# Mutating a nanobody against VapC

The target was the tRNA(fMet)-specific endonuclease VapC from Halobacteria.

Target sequence: MKLLETSFLVDYLNEQPYTIEYLEANAQAEYAISTITLYEVYAGAIRSTASGETIETITDAIAWADVVAFDESAAREAADIRAALLDRGSSIPAPDILNTGVARSLGCELIATDEHFAEIPQLNTHNPRDSHS

Starting nanobody, numbered sequentially along its chain: QVQLQESGGGLVQAGGSLRLSCTTSGFTFLIAYVSWFRQAPGEEREFVGAISRRTGSTDYADSVKGRFTISRDNAKNTFYLQMNSLKTEDTAVYYCAAGTGINYRRAEGWYYWGQGTQVTVSS

Computed backbone of the complex, before any changes:
């Protein structure tokens, strides 16, 4: 199962070509989106004044993915990740740590474009922007 | 390969009707909406209407509400634009488009487009 990180999902919702290419090349994969990522995306849409962008249109655009909660298991994994990053002196935003906790608790590959995710221990990550032609 | 092809355009008298077709192929799970846009000479593409593939919910530009209707035939992979009570200002090239539909009223929000079909409404 592949967990789609917030920045990748935002790029997908803007129809950035690399996201479409990645998803089409991996059409048989199971995809998930965390409630942390949904909160961030919905918060942006609610503040938008552009017509057409709504929670309904976002829900339609991601209907092919499973929504996964930030639950107790994810909270334990996120806490362990945060402790390890603090021990290293790494600075990663809290929502990103929470999302890596979700990914690790479920054994997901995290699909993300920010390179700081590669610093997370015991987490399988893939950056689809690293594609060759 | 995602492909869209419009058909059914032509010359029609004001007050008349036309039905456009958008025949589709290669749609992936990513395509959530299909829309119709139109472009008169020297103007930008203008939103006409959109339909959700998941729910069949429709939305229309104010200029065409009550006159135009979008429908679909999933068995034929075809979307339709029924245009009634046509006016000379409806003269344009009509395009169908497909994509996520996140901002379906804006032409910039669509990745896949058909080639267009001409509609000419004479007085």
């Amino acid at each position: 199962m592949k967990l789609l990180e917030t920045s990748f999902l935002v790029d997908y919702l803007n129809e950035q070509p690399y996201t479409i290419e990645y998803l089409e090349a991996n059409a048989q994969a199971e995809y998930a989106i965390s409630t942390i990522t949904l909160y961030e995306v919905y918060a942006g849409a609610i503040r938008s004044t552009a017509s057409g962008e709504t929670i309904e249109t976002i829900t339609d655009a991601i209907a092919w993915a499973d929504v996964v909660a930030f639950d107790e298991s994810a909270a334990r994994e996120a806490a362990d990740i945060r402790a390890a990053l603090l021990d290293r002196g790494s600075s990663i935003p809290a929502p990103d740590i929470l999302n890596t906790g979700v990914a690790r608790s479920l054994g997901c590959e995290l699909i993300a474009t920010d390179e700081h995710f590669a610093e997370i221990p015991q987490l399988n990550t893939h950056n689809p922007r690293d594609s060759h032609s | 390969q995602v492909q869209l092809q419009e058909s059914g355009g032509g010359l029609v008298q004001a007050g008349g009707s036309l039905r456009l077709s958008c025949t589709t192929s290669g749609f992936t799970f990513l395509i959530a909406y299909v829309s119709w846009f139109r472009q008169a000479p020297g103007e930008e593409r203008e939103f006409v209407g959109a339909i959700s593939r998941r729910t069949g919910s429709t939305d229309y530009a104010d200029s065409v509400k009550g006159r135009f209707t979008i429908s679909r035939d999933n068995a034929k992979n075809t979307f339709y634009l029924q245009m009634n009570s046509l006016k000379t200002e409806d003269t344009a090239v009509y395009y169908c488009a497909a994509g996520t539909g996140i901002n379906y009223r804006r032409a910039e929000g669509w990745y896949y487009w058909g080639q267009g079909t001409q509609v000419t409404v004479s007085s």

Every structure here was computed, and every binding outcome was a prediction from those models rather than a measurement.

## L30Y+G99H+G101L

With L30Y+G99H+G101L, predicted binding weakened sharply from the starting design. The nanobody's Leu30, in CDR1, had nestled among VapC's Tyr12, Ile20, Leu23, Glu24 and Trp64, while the two CDR3 glycines had only grazed the target. This candidate could not be placed reliably, leaving no new contacts to inspect. All three mutations added bulk, so crowding was plausible, but none could be blamed individually.

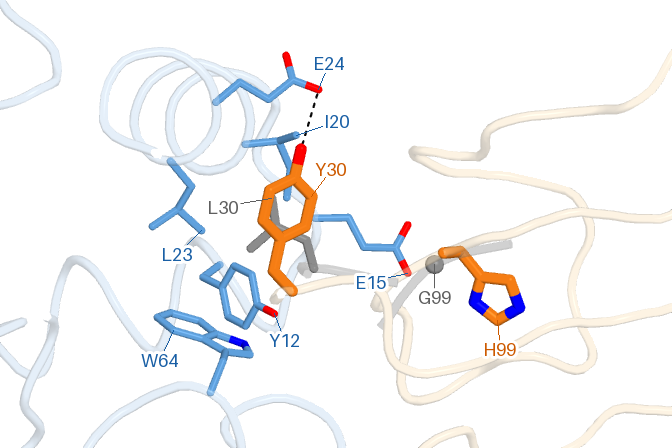
L30Y and G99H, with old side chains in gray and new ones in orange, beside VapC's Tyr12, Glu15, Ile20, Leu23, Glu24 and Trp64 in blue. Only one of the repeated predictions is pictured each time, with dashes for its possible hydrogen bonds; the text counts only contacts that most of the models share.

## A32P

Next came A32P, and its predicted effect was strongly unfavorable. Ala32 in CDR1 had rested against the target's Asp60; with proline, no dependable binding arrangement emerged. Proline restricts the backbone and removes its amide hydrogen, so it may have distorted the loop.

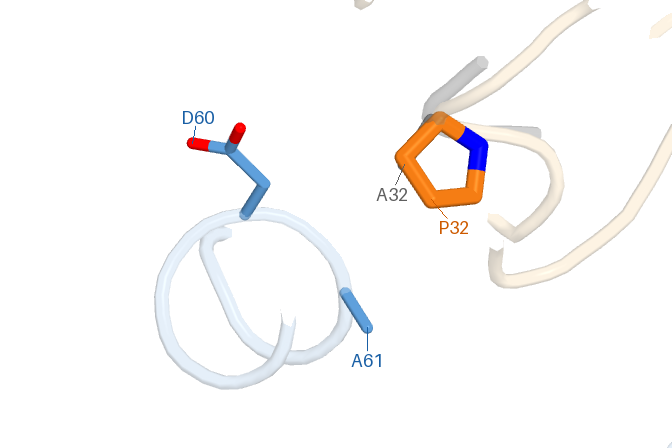
A32P beside VapC's Asp60 and Ala61.

## I102V+N103R+G109S

Computationally, the candidate carrying I102V+N103R+G109S bound better than the starting design. In CDR3, Asn103 had hydrogen-bonded to the backbone of VapC's Glu53. The longer, positive arginine formed a salt bridge with that glutamate, lay against it and the target's Ser51, and hydrogen-bonded to the target's Asn14 and Leu13 backbone.

Next door, Val102 still touched VapC's Leu13 and Glu53, but gave up isoleucine's packing against the target's Thr57 and Ile58 and its backbone bond to Glu53. Ser109, like the glycine before it, only brushed VapC's Glu15. Arginine looked the likeliest contributor, though this candidate alone could not establish that. All three mutations went forward in the current lead.

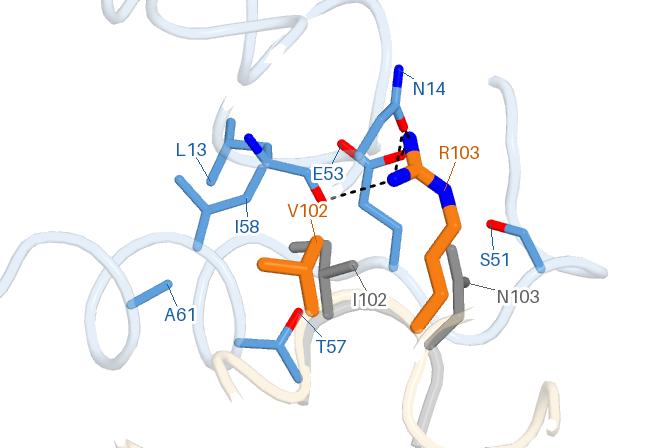
I102V and N103R beside VapC's Leu13, Asn14, Ser51, Glu53, Thr57 and Ile58.

## T100K+V102Q+R103Y

The T100K+V102Q+R103Y mutant was expected to bind far less avidly than the current lead. The nanobody's Thr100 had touched VapC's Tyr12 and hydrogen-bonded to its Glu15. This candidate put a long, charged side chain there, made position 102 polar and removed the arginine's charge. The model found no convincing placement, so the cause remained unresolved.

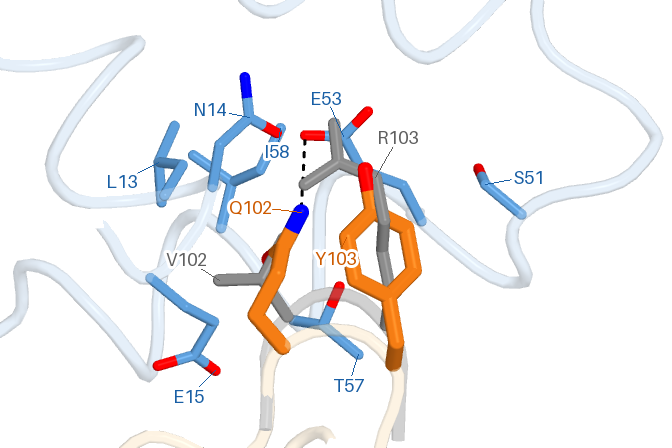
V102Q and R103Y near VapC's Leu13, Asn14, Ser51, Glu53 and Thr57.

## F29A

The predicted effect of F29A on binding, judged against the current lead, was a large reduction. Phe29 in CDR1 had covered VapC's Leu23, Ala27 and Trp64, whereas alanine reached only the tryptophan. Its neighbors suffered too: Thr28 let go of the target's Glu24, and Leu30 of the target's Ile20. New CDR3 contacts did not compensate. The aromatic ring probably both buried a hydrophobic patch and steadied the loop.

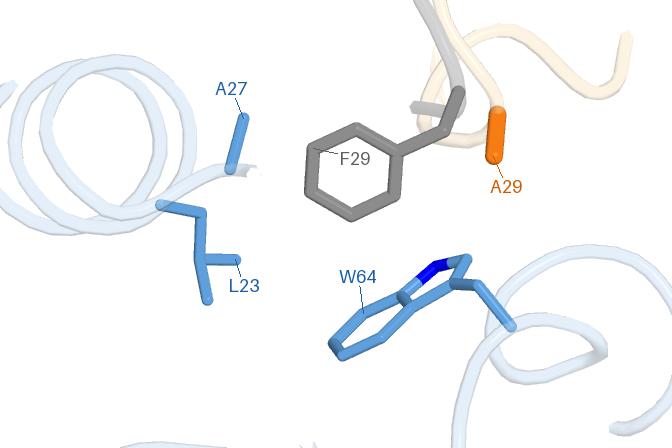
F29A beside VapC's Leu23, Ala27 and Trp64.

## V102R

With V102R, modelled binding weakened greatly. Arg102 kept valine's contacts and added a salt bridge and backbone bond to VapC's Glu53, plus a hydrogen bond to its Asn14. But the nanobody's Arg103 lost its hydrogen bonds to the target's Leu13 and Asn14, along with its packing against that same glutamate. The adjacent arginines seemed to compete for partners, a reminder to look at the neighbors whenever one residue gains contacts.

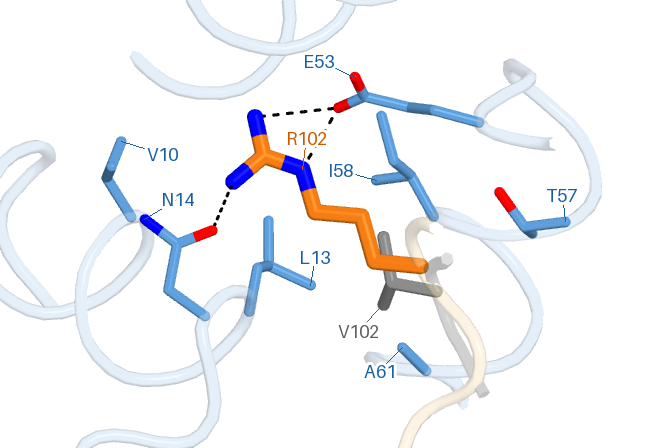
V102R beside VapC's Leu13, Asn14, Glu53, Thr57 and Ile58.

## G99K

For G99K, the predicted effect was about neutral. Gly99 in CDR3 had made no lasting contact, while lysine formed a salt bridge with VapC's Glu15. The nanobody's Arg54 and Val102 gained packing, but Thr28 lost its hold on the target's Glu24, and Thr100 on the target's Tyr12. Gains and losses may have cancelled, and the mutation was not kept.

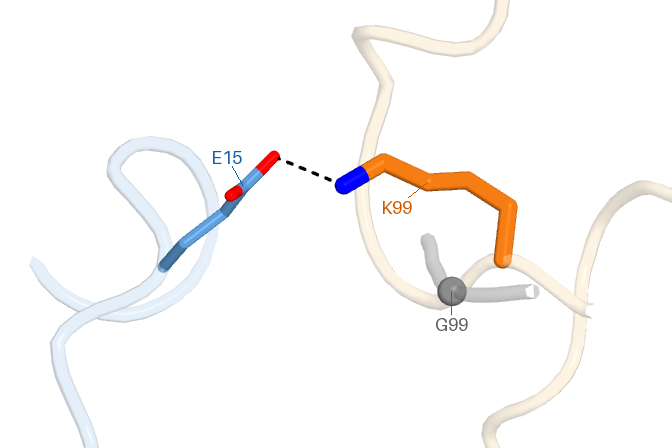
G99K beside VapC's Glu15.

## Y111L

In the computed complex, the nanobody carrying Y111L bound more favorably than the current lead. Tyr111, late in CDR3, had merely skimmed VapC's Glu21. Leucine settled against the target's Glu15 and Ile20, suggesting that a compact, branched hydrophobic group fitted this surface better than a ring. Y111L joined the current lead.

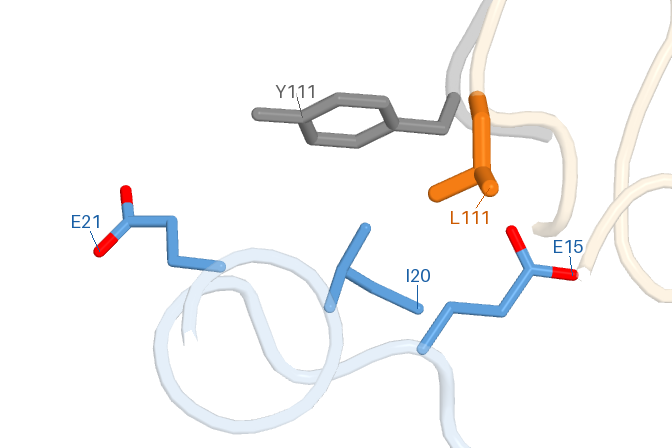
Y111L beside VapC's Glu15, Ile20 and Glu21.

## T28H+G101Q+Y104H

The T28H+G101Q+Y104H mutant was predicted to bind much less tightly than the current lead. His28 preserved threonine's contacts with VapC's Glu24. Gln101 reached the target's Leu13 and Ala61, which glycine had not, and position 104 moved from the target's Thr57 to its Glu15. Meanwhile, the nanobody's Ala32 and Ser52 lost contact with VapC's Asp60, and Leu30 with VapC's Glu24. The mutations together may have shifted the nanobody off those anchors.

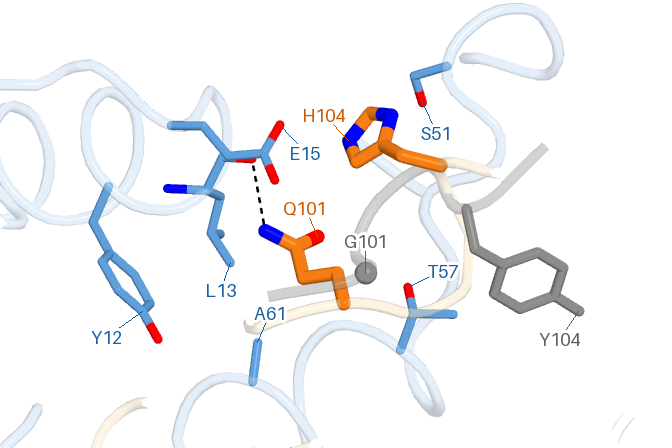
G101Q and Y104H near VapC's Leu13, Glu15, Thr57 and Ala61.

## S52N+R103W+R106L

Against the current lead, the computed effect of S52N+R103W+R106L was a steep drop in binding. Asn52 in CDR2 retained the hydrogen bond to VapC's Asp60, and Leu106 gave up only a glancing contact. Trp103, however, traded the whole arginine network for packing against the target's Thr54. The nanobody's Ala32, Tyr33 and Val102 also lost packing, and its Asp59 approached VapC's Glu53. Losing a salt bridge while bringing two negative charges together probably contributed.

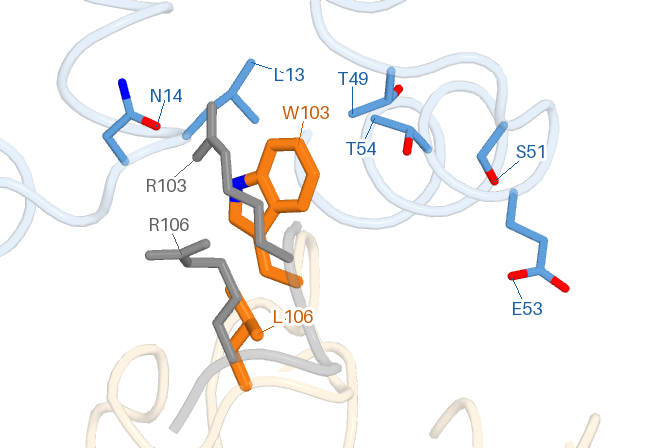
R103W and R106L near VapC's Leu13, Asn14, Ser51, Glu53 and Thr54.

## R103N

With R103N, predicted binding weakened. Restoring the original asparagine left a hydrogen bond to VapC's Ser51 in place of arginine's contacts with the target's Leu13, Asn14, Ser51 and Glu53. Because this candidate isolated position 103, it supported the idea that arginine had contributed to the earlier gain.

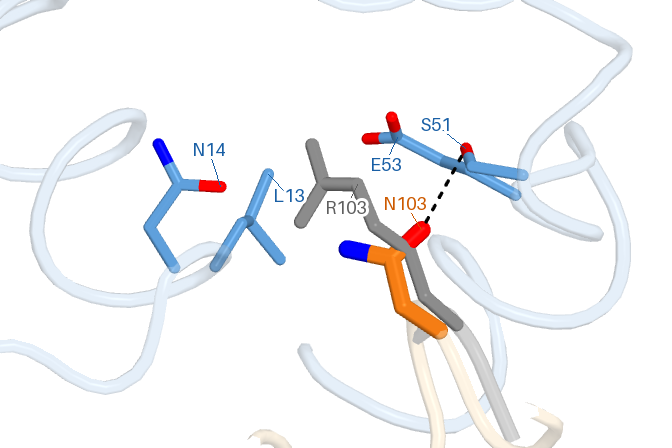
R103N beside VapC's Leu13, Asn14, Ser51 and Glu53.

## V102L+R103Y+W110N

Then came V102L+R103Y+W110N, with a strongly unfavorable predicted effect. Leu102 spread onto VapC's Thr57 and Ile58 but lost valine's backbone bond to that threonine. Tyr103 hydrogen-bonded to the target's Glu53 without supplying a salt bridge, and Asn110 lost tryptophan's faint contact with the target's Glu15. The nanobody's Tyr104 and Leu111 also lost packing, so the combination may have unsettled much of CDR3.

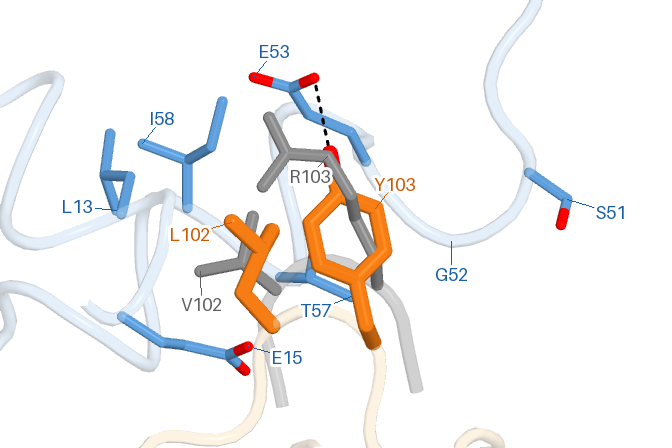
V102L and R103Y near VapC's Leu13, Ser51, Gly52, Glu53, Thr57 and Ile58.

## A32G

Computationally, the candidate carrying A32G bound less well than the current lead. Removing alanine's methyl group erased its contact with VapC's Asp60 and may have loosened CDR1. Taken with the proline result, this suggested that position 32 needed a small side chain on a backbone neither locked nor unusually flexible.

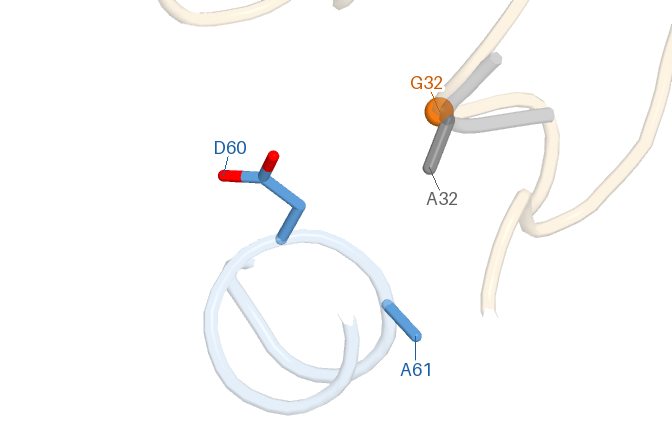
A32G beside VapC's Asp60 and Ala61.

## V102K

The V102K mutant was expected to bind far more weakly than the current lead. Lysine kept valine's contacts and added a salt bridge to VapC's Glu53, but the nanobody's Arg103 lost its packing there and its bond to the target's Leu13 backbone. As with V102R, a second positive charge appeared to interfere with the first.

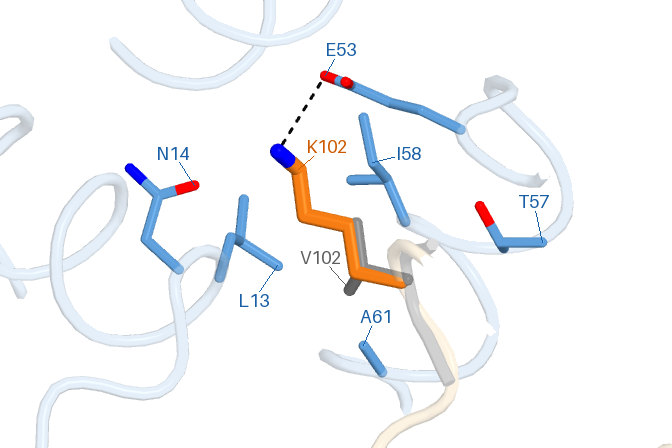
V102K beside VapC's Leu13, Asn14, Glu53, Thr57 and Ile58.

## R103T

The modelled effect of R103T, relative to the current lead, was a reduction in binding. Threonine still touched VapC's Ser51 and Glu53, but the salt bridge and hydrogen bonds disappeared. A short, neutral side chain apparently could not replace them through packing alone.

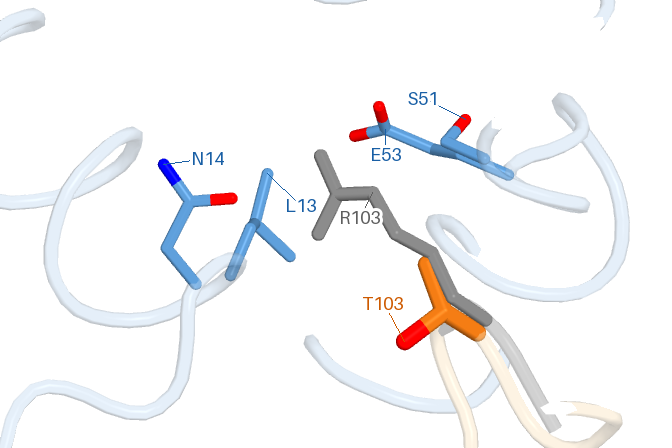
R103T beside VapC's Leu13, Asn14, Ser51 and Glu53.

## R103Q

With R103Q, computed binding declined. Glutamine offered more length than threonine, yet it too only leaned on VapC's Ser51 and Glu53, without arginine's polar interactions. This site seemed to favor arginine's combination of reach, charge and hydrogen-bond donors.

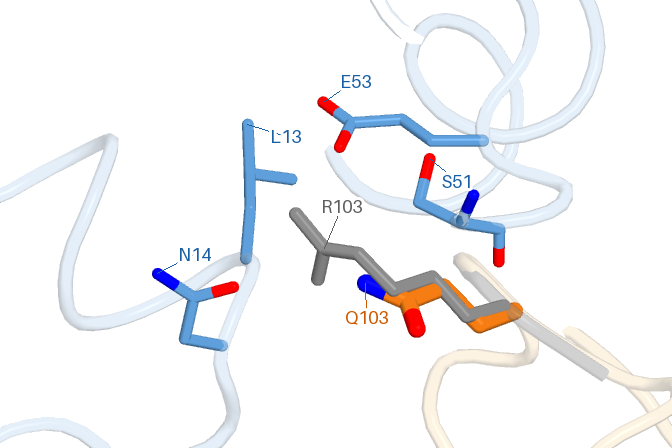
R103Q beside VapC's Leu13, Asn14, Ser51 and Glu53.

## T100N

For T100N, the predicted effect was favorable. Thr100 in CDR3 had touched VapC's Tyr12 and hydrogen-bonded to its Glu15. Asparagine bonded to that tyrosine's backbone, engaged the glutamate through its own backbone, and lay against both residues and the target's Ala61. Elsewhere, the nanobody's Arg106 gained packing against VapC's Ser51, while Arg103 lost its bond to VapC's Leu13. The longer amide probably reached a backbone partner more easily than threonine's hydroxyl could. T100N was kept.

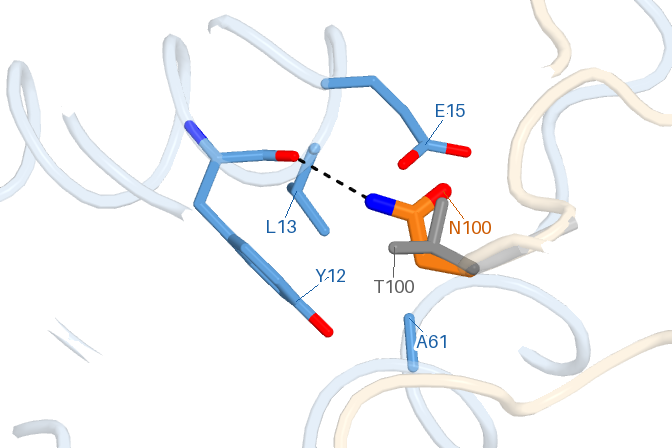
T100N beside VapC's Tyr12, Leu13, Glu15 and Ala61.

## T100N+I102V+N103R+G109S+Y111L

The best design overall carried T100N+I102V+N103R+G109S+Y111L, all in CDR3. It was predicted to bind far better than the starting nanobody, with a confidently modelled interface.

Final sequence: QVQLQESGGGLVQAGGSLRLSCTTSGFTFLIAYVSWFRQAPGEEREFVGAISRRTGSTDYADSVKGRFTISRDNAKNTFYLQMNSLKTEDTAVYYCAAGNGVRYRRAESWLYWGQGTQVTVSS

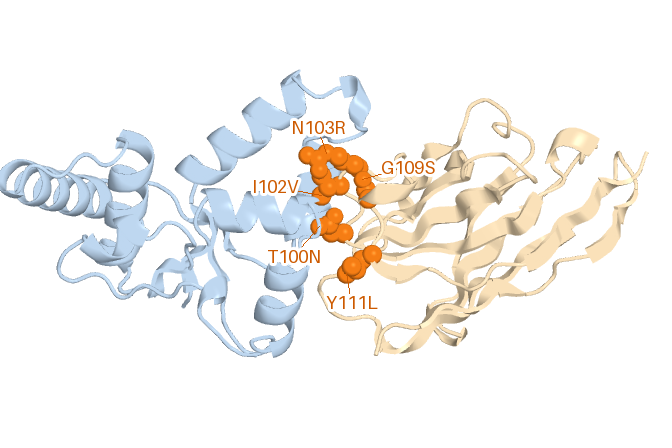
The final complex, with VapC in pale blue, the nanobody in pale orange and its mutated side chains as orange spheres.

So what did VapC want from a binder? The predictions favored hydrophobic Phe29 and Leu30 over the patch around the target's Leu23 and Trp64, with Leu111 against the target's Ile20. Around VapC's Asp60, they favored a small Ala32, accompanied by hydrogen bonds from the nanobody's Tyr33 and Ser52 and a salt bridge from its Arg54. In CDR3, they favored an amide at 100 to meet the target's backbone, a compact nonpolar residue at 102, and arginine at 103 to pair with VapC's Glu53.

The predictions argued against removing the ring at 29, placing proline or glycine at 32, adding a positive charge at 102, or using a neutral residue at 103. Although this face of VapC was acidic, an extra salt bridge brought no predicted benefit when it came at the expense of existing contacts.